The starting design was a 64-residue minibinder that laid two helices and their connecting loop against a largely helical face of its target, the phosphate-specific transport system accessory protein PhoU from Alphaproteobacteria. All structures and outcomes here are computational predictions, and none has been measured by experiment.

Target: MSEHIVKSYDEQLELINSNLIIMGGLVESQIKNSIKALEDKDTSFAEEIISDDNKIDELEKDINELAYKIIAMRQPLANDLRTVISALSIANDLERMGDHATNIAKRVADVKVNLPDAPTLEIVRMGEDAQKMIKDVLDAFVQRSDKLAMNAWHYDVNIDDTYIGIYRDLLKIMSDDPDSVAGCSHLLSIAKNIERLGDYAQNIAEDIHFIITGSALEKK

Starting design: MKKKKTSSDDLSELRQDLQELKEILKYLIKRHKKDKNGKSPYSRVIDPVIDLLRKLERRVRRLI

The two are predicted to dock like this:
Amino acid sequence: MSEHIVKSYDEQLELINSNLIIMGGLVESQIKNSIKALEDKDTSFAEEIISDDNKIDELEKDINELAYKIIAMRQPLANDLRTVISALSIANDLERMGDHATNIAKRVADVKVNLPDAPTLEIVRMGEDAQKMIKDVLDAFVQRSDKLAMNAWHYDVNIDDTYIGIYRDLLKIMSDDPDSVAGCSHLLSIAKNIERLGDYAQNIAEDIHFIITGSALEKK
Amino acid sequence: MKKKKTSSDDLSELRQDLQELKEILKYLIKRHKKDKNGKSPYSRVIDPVIDLLRKLERRVRRLI
């Protein structure tokens, strides 16, 4: 077998991996910035976040096309095919997370009313929890650690429970003060987008589990 | 190169590869079903993976 052909295949696999790591860093930064924009109620910074969205989509497209080429041209087996298929999944999940981070920024940018301080702080704290989960999942990917992936996977329950509490609190505020509906509606949308970040981070943890073990996770 | 590899060793390796491809296909179908976007990245690879699976099944059948 020619060494040139082997190196080109290995280079394609390495390029997928490096693009995923870059993409993960961009998504992590976008989430952090969107939560900061909410915390500071900074509509100008929110508009900046929205305008910077395209690089994540470009990386997803590049990863997808490279994965399609490898499958079509190399007919990889077992471990390599699992790696390439999981890369498609992780890139898809990362792009979805980028979309949700952008949606948070869009809701912040559209605010024309005061946001109630207490529920806003609760949502910022949930966003910080999501950021930590996302960092842990990306670290698990870099380290190829099933233990880190599964620890992060279990943490989504905490984000889900927090979301339910915030949802209930916002409904109570709106019920008690109809003038709060506009502000609380923005916060409900933001909280839902943060809950979705947890769901996609959990999906990436499942993808990492599949890379490492060869078996899809059946629990949840 | 293994000089003493037998047809039963070949069959065992092919059956393991076949099982791994089945797990990959299950995973891929699961992810495809979860995708709410009509432009799923998984749809372009499902048929190639099925084709790989069918090729391996035929090779196993020839060794039986």

On the binder's first helix, Ile24 rested against target Leu81, Arg82 and Phe210, while Arg31 paired with target Asp93 and Asp207. On the second, Val45 sat among target Tyr68, Ile71, Ile85 and Leu88. Each mutant was made from, and compared with, the baseline, meaning the best design so far.

## Mutant 1: positions 21, 35 and 48

Changing leucine 21 to isoleucine, aspartate 35 to arginine and proline 48 to alanine was expected to help. In the binder's loop, Asp35 had paired with target Arg96. Arg35 instead paired with Asp93 and hydrogen-bonded to Asn92, although its charge lay near Arg96. Binder positions 21 and 48 had only grazed the target; now Ile21 met its Ala78 and Leu81, and Ala48 its Tyr68 and Ile71. Added packing may have outweighed contacts lost by binder Tyr27 and Lys30, but no single edit could be credited. All three were kept.

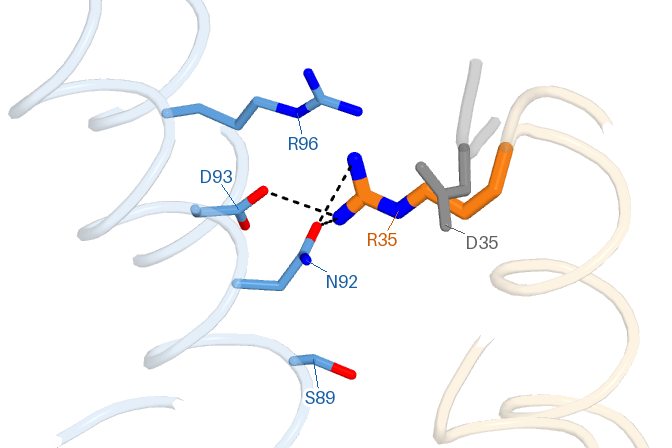
Aspartate 35 to arginine near target Ser89, Asn92, Asp93 and Arg96, with the old side chain gray, the new orange and target residues blue. The close-ups each come from a single predicted structure, whose polar contacts are dashed; the description keeps to bonds found in a majority of the models.

## Mutant 2: position 24

Isoleucine 24 to glutamate was expected to give a far weaker binder. Ile24 had nestled among target Ala78, Leu81, Arg82, Ile85 and Phe210, and the mutant could not be placed reliably. Burying a charge in this mostly nonpolar patch was probably costly, even beside Arg82.

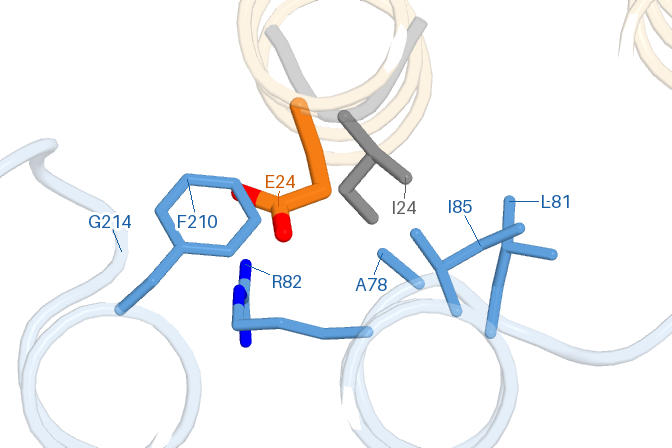
Isoleucine 24 to glutamate, overlaid on the earlier pose, near target Leu81, Arg82, Ile85 and Phe210.

## Mutant 3: position 42

Tyrosine 42 to tryptophan left the score about level. On the second helix, Tyr42 had touched target Leu88 and hydrogen-bonded to Ser89. The larger ring covered both and reached Asn92 but lost the bond, perhaps an even trade. The baseline stayed.

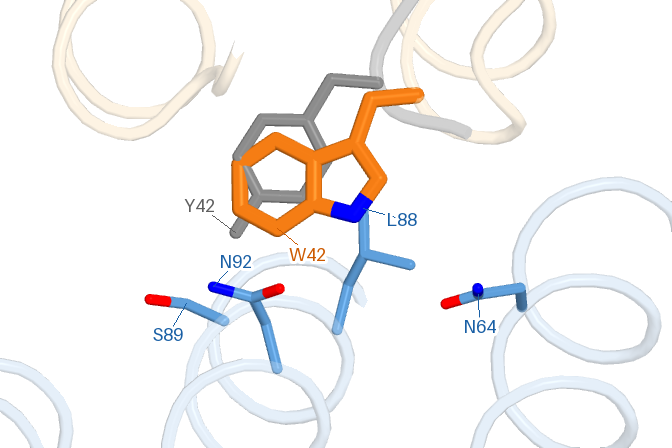
Tyrosine 42 to tryptophan beside target Leu88, Ser89 and Asn92.

## Mutant 4: positions 17, 24 and 31

With aspartate 17 to serine, isoleucine 24 to tyrosine and arginine 31 to lysine, the modelled interface deteriorated sharply. No dependable pose emerged. Binder Asp17 had offered little contact, but Ile24 had filled the nonpolar patch and Arg31 had paired with target Asp93 and Asp207. This mutant alone could not apportion blame.

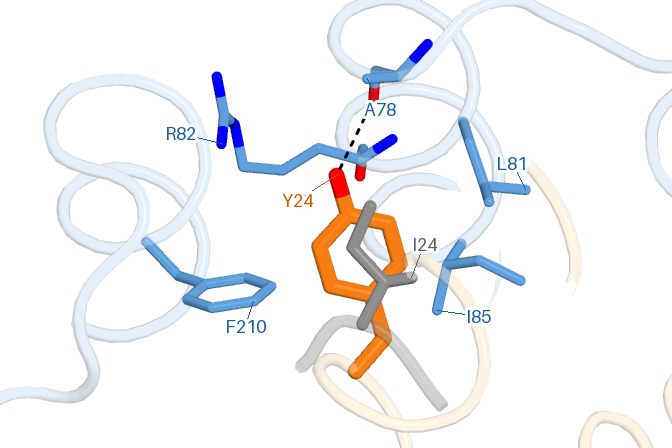
Isoleucine 24 to tyrosine near target Ala78, Leu81, Arg82, Ile85 and Phe210.

## Mutant 5: position 17

Aspartate 17 to asparagine was superior by the score. Where the acid had only brushed target Leu77 and Ala78, the amide settled against Leu77 and hydrogen-bonded to the Ala78 backbone. Losing the charge and gaining a hydrogen-bond donor plausibly suited this edge of the site. This became the baseline.

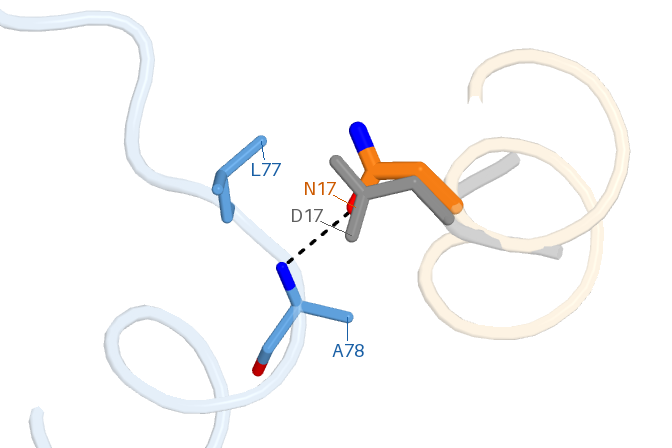
Aspartate 17 to asparagine beside target Leu77 and Ala78.

## Mutant 6: positions 42 and 45

Tyrosine 42 to tryptophan with valine 45 to serine was expected to hurt badly. The original side chains had both touched target Leu88, with Val45 also meeting Tyr68, and the mutant's placement was uncertain. Since tryptophan had been tolerated earlier, suspicion fell on serine.

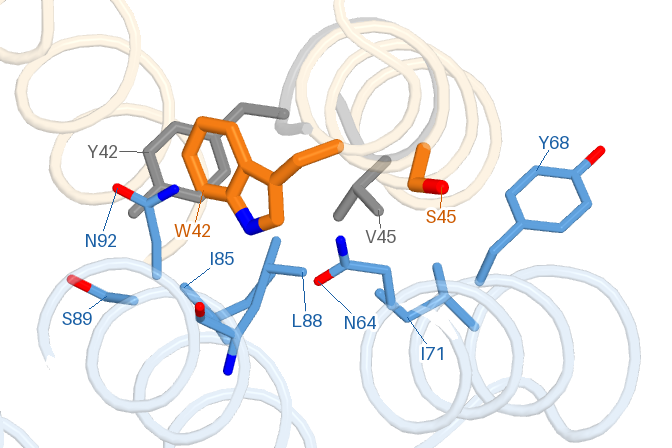
Tyrosine 42 to tryptophan and valine 45 to serine, overlaid on the earlier pose, near target Tyr68, Leu88 and Ser89.

## Mutant 7: position 45

Valine 45 to serine alone was far inferior by the score. It too lacked a trustworthy pose, so this edit was sufficient for the loss. Small, polar serine presumably could not replace valine's nonpolar contact with target Tyr68 and Leu88.

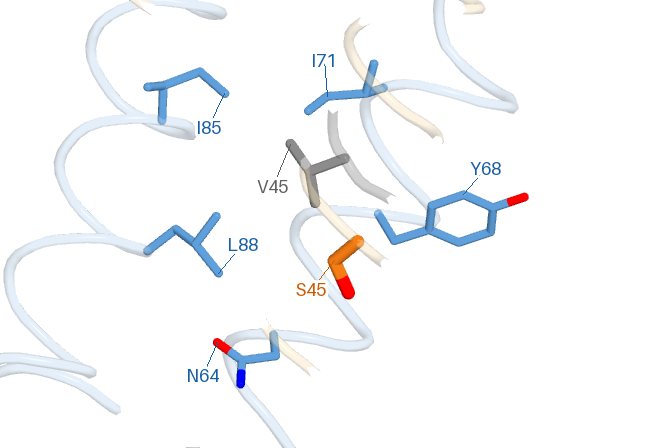
Valine 45 to serine, overlaid on the earlier pose, near target Tyr68, Ile71, Ile85 and Leu88.

## Mutant 8: position 24

Isoleucine 24 to tyrosine, now by itself, was expected to make a much weaker binder. The model gave no clear binding position. A bulky ring with a hydroxyl probably fitted poorly among target Leu81, Ile85 and Phe210. Together with the glutamate result, this suggested a preference for compact, nonpolar side chains.

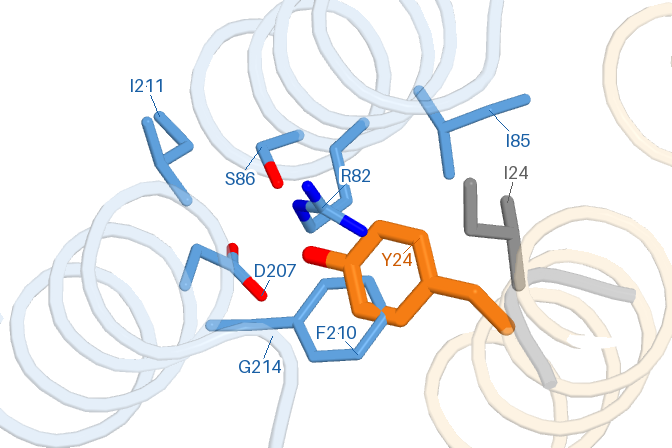
Isoleucine 24 to tyrosine, overlaid on the earlier pose, near target Arg82, Ile85 and Phe210.

## Mutant 9: position 20

Glutamate 20 to glutamine made little predicted difference. Both side chains leaned from the first helix onto target Ala78, a contact that apparently needed no charge. The edit was dropped.

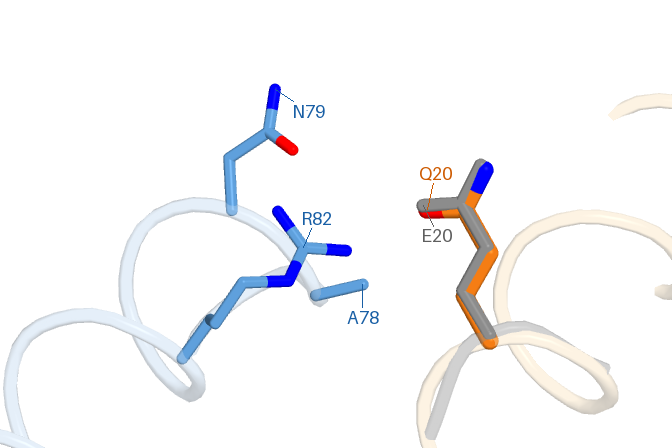
Glutamate 20 to glutamine near target Ala78, Asn79 and Arg82.

## Mutant 10: positions 20, 31 and 42

Glutamate 20 to phenylalanine, arginine 31 to alanine and tyrosine 42 to arginine were together expected to hurt greatly. No convincing complex resulted. Alanine could not reproduce Arg31's salt bridges to target Glu206 and Asp207 or its hydrogen bond to the Asn203 backbone. However, a new charge by target Leu88 or a bulky ring by Ala78 could also have contributed.

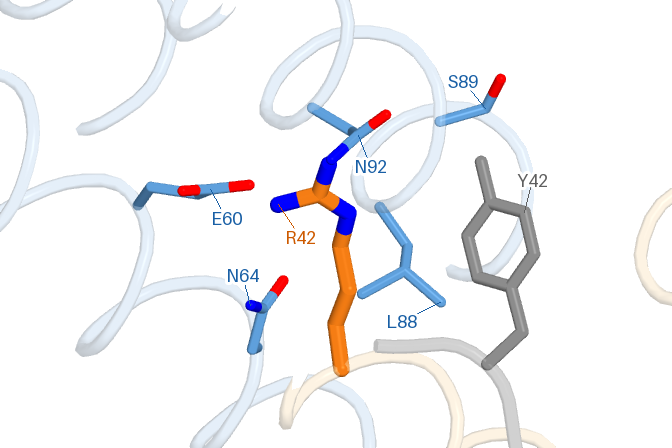
Tyrosine 42 to arginine, overlaid on the earlier pose, near target Leu88, Ser89 and Asn92.

## Mutant 11: positions 21, 31 and 42

After isoleucine 21 to phenylalanine, arginine 31 to isoleucine and tyrosine 42 to leucine, the modelled interface deteriorated greatly. Binder Phe21 added contact with target Leu77, but binder Asn17 lost its hydrogen bond. Ile31 exchanged arginine's polar network for contact with target Ser89, and Leu42 made no lasting contact. Any of these losses might have mattered.

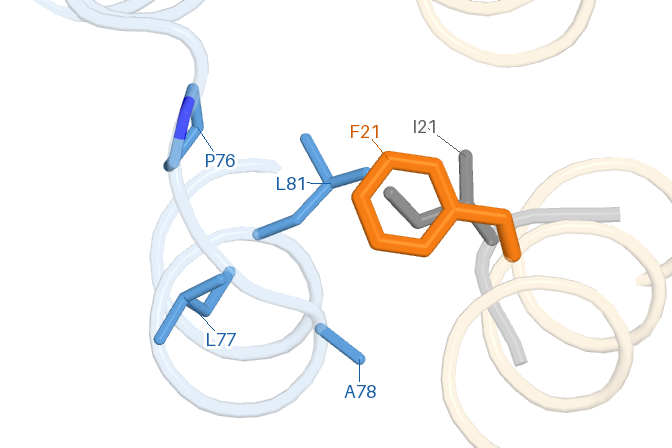
Isoleucine 21 to phenylalanine near target Pro76, Leu77, Ala78 and Leu81.

## Mutant 12: positions 12 and 20

Serine 12 to alanine with glutamate 20 to glutamine scored much like the baseline. Binder position 12 stayed clear of the target, and Gln20 preserved the contact with target Ala78. Neither edit was retained.

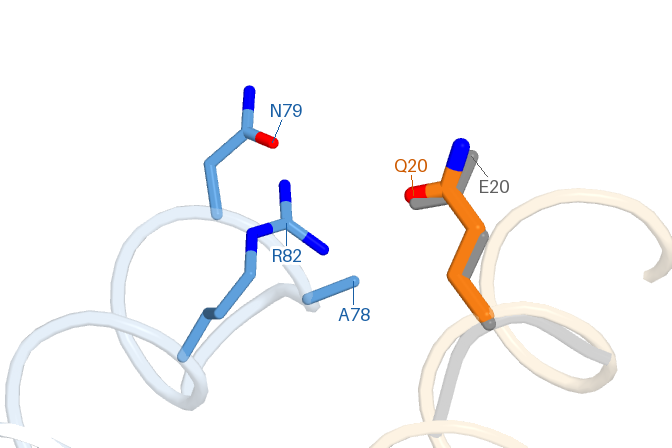
Glutamate 20 to glutamine beside target Ala78, Asn79 and Arg82.

## Mutant 13: positions 39 and 42

Lysine 39 to leucine with tyrosine 42 to tryptophan was expected to leave binding essentially unchanged. Neither residue at binder position 39 engaged the target. Trp42 again reached target Asn92 without evident benefit, and the baseline stood.

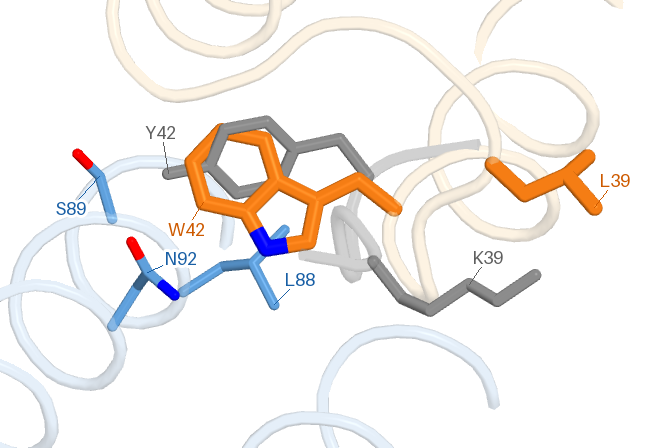
Lysine 39 to leucine and tyrosine 42 to tryptophan, with target Leu88, Ser89 and Asn92.

## Mutant 14: position 32

Histidine 32 to alanine was expected to yield a stronger binder. Neither side chain held a contact with the target, so the interface offered no explanation. Alanine favors helices and may have steadied the binder's first helix. The edit was carried forward.

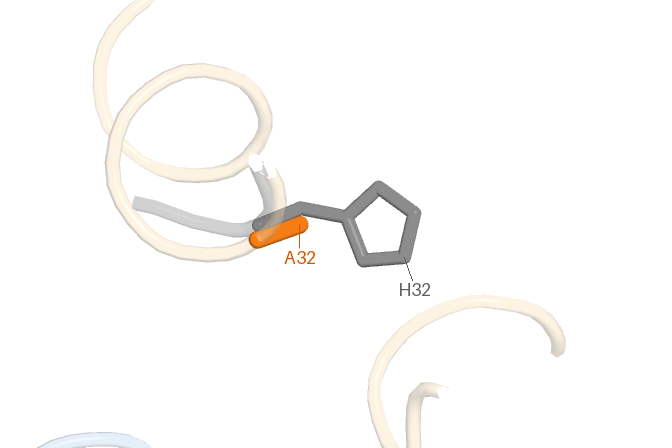
Histidine 32 to alanine, with no target residue near enough to draw.

## Mutant 15: positions 41, 42 and 45

Combining proline 41 to lysine, tyrosine 42 to tryptophan and valine 45 to serine was far inferior by the score. The pose was again unresolved. Removing binder Val45 from target Tyr68 and Leu88 had been enough to cause this before, making serine the likeliest cause.

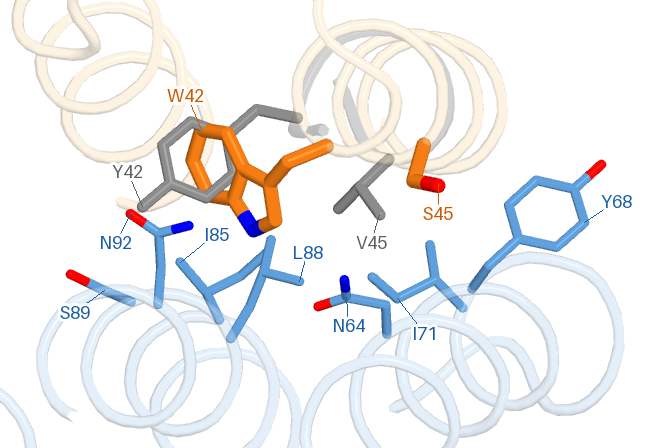
Tyrosine 42 to tryptophan and valine 45 to serine, overlaid on the earlier pose, by target Tyr68, Leu88 and Asn92.

## Mutant 16: positions 41 and 42

With proline 41 to lysine and tyrosine 42 to tryptophan, the modelled interface improved. Binder Pro41 had scarcely reached target Asn64, whereas Lys41 formed a salt bridge with Glu60. Trp42 extended from target Leu88 to Ser89 and Asn92. Binder Arg35 also bonded to Ser89, regained its pairing with Asp93 and no longer crowded Arg96. Tryptophan's earlier neutrality pointed toward lysine or the combination, but lysine was never tested alone. Both edits were kept.

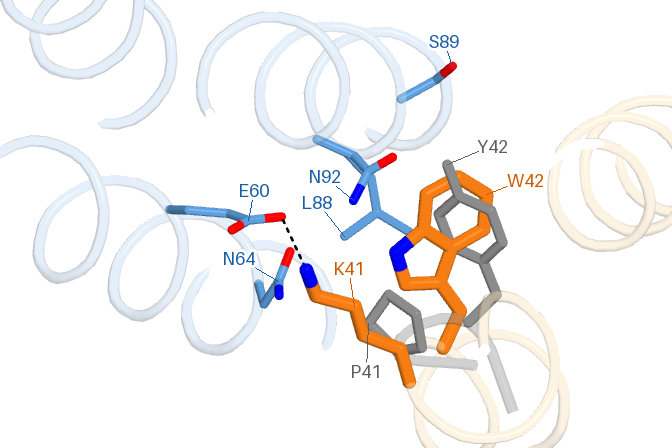
Proline 41 to lysine and tyrosine 42 to tryptophan near target Glu60, Leu88, Ser89 and Asn92.

## What the predictions favored

Mutant 16 was the best design overall, far superior to the start by the score and with a confidently modelled interface. It carried Asn17, Ile21, Ala32, Arg35, Lys41, Trp42 and Ala48.

Final design: MKKKKTSSDDLSELRQNLQEIKEILKYLIKRAKKRKNGKSKWSRVIDAVIDLLRKLERRVRRLI

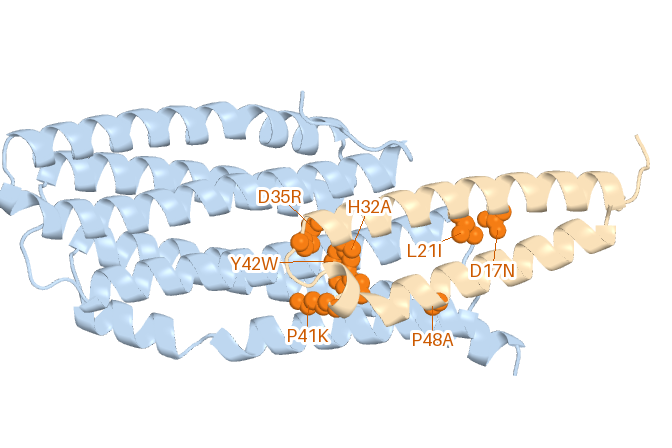
The final complex, with the target pale blue, the binder pale orange and side chains differing from the start as orange spheres.

The predictions favored two compact nonpolar anchors on the binder: Ile24 against target Leu81, Ile85 and Phe210, and Val45 against target Tyr68 and Leu88. Ile21 and Ala48 supplied neighboring packing, and either tyrosine or tryptophan suited position 42.

Around that core, the best model matched target acids with basic binder residues: Arg31 with Glu206 and Asp207, Arg35 with Asp93, Lys41 with Glu60 and Arg44 with Glu65, although none was tested in isolation. Single edits supported a neutral amide at binder position 17 and alanine at 32.

The clearest things to avoid were a negative charge or a bulky polar ring at position 24, and a small polar residue at 45. Replacing Arg31 also looked risky, though it was only ever changed alongside other residues.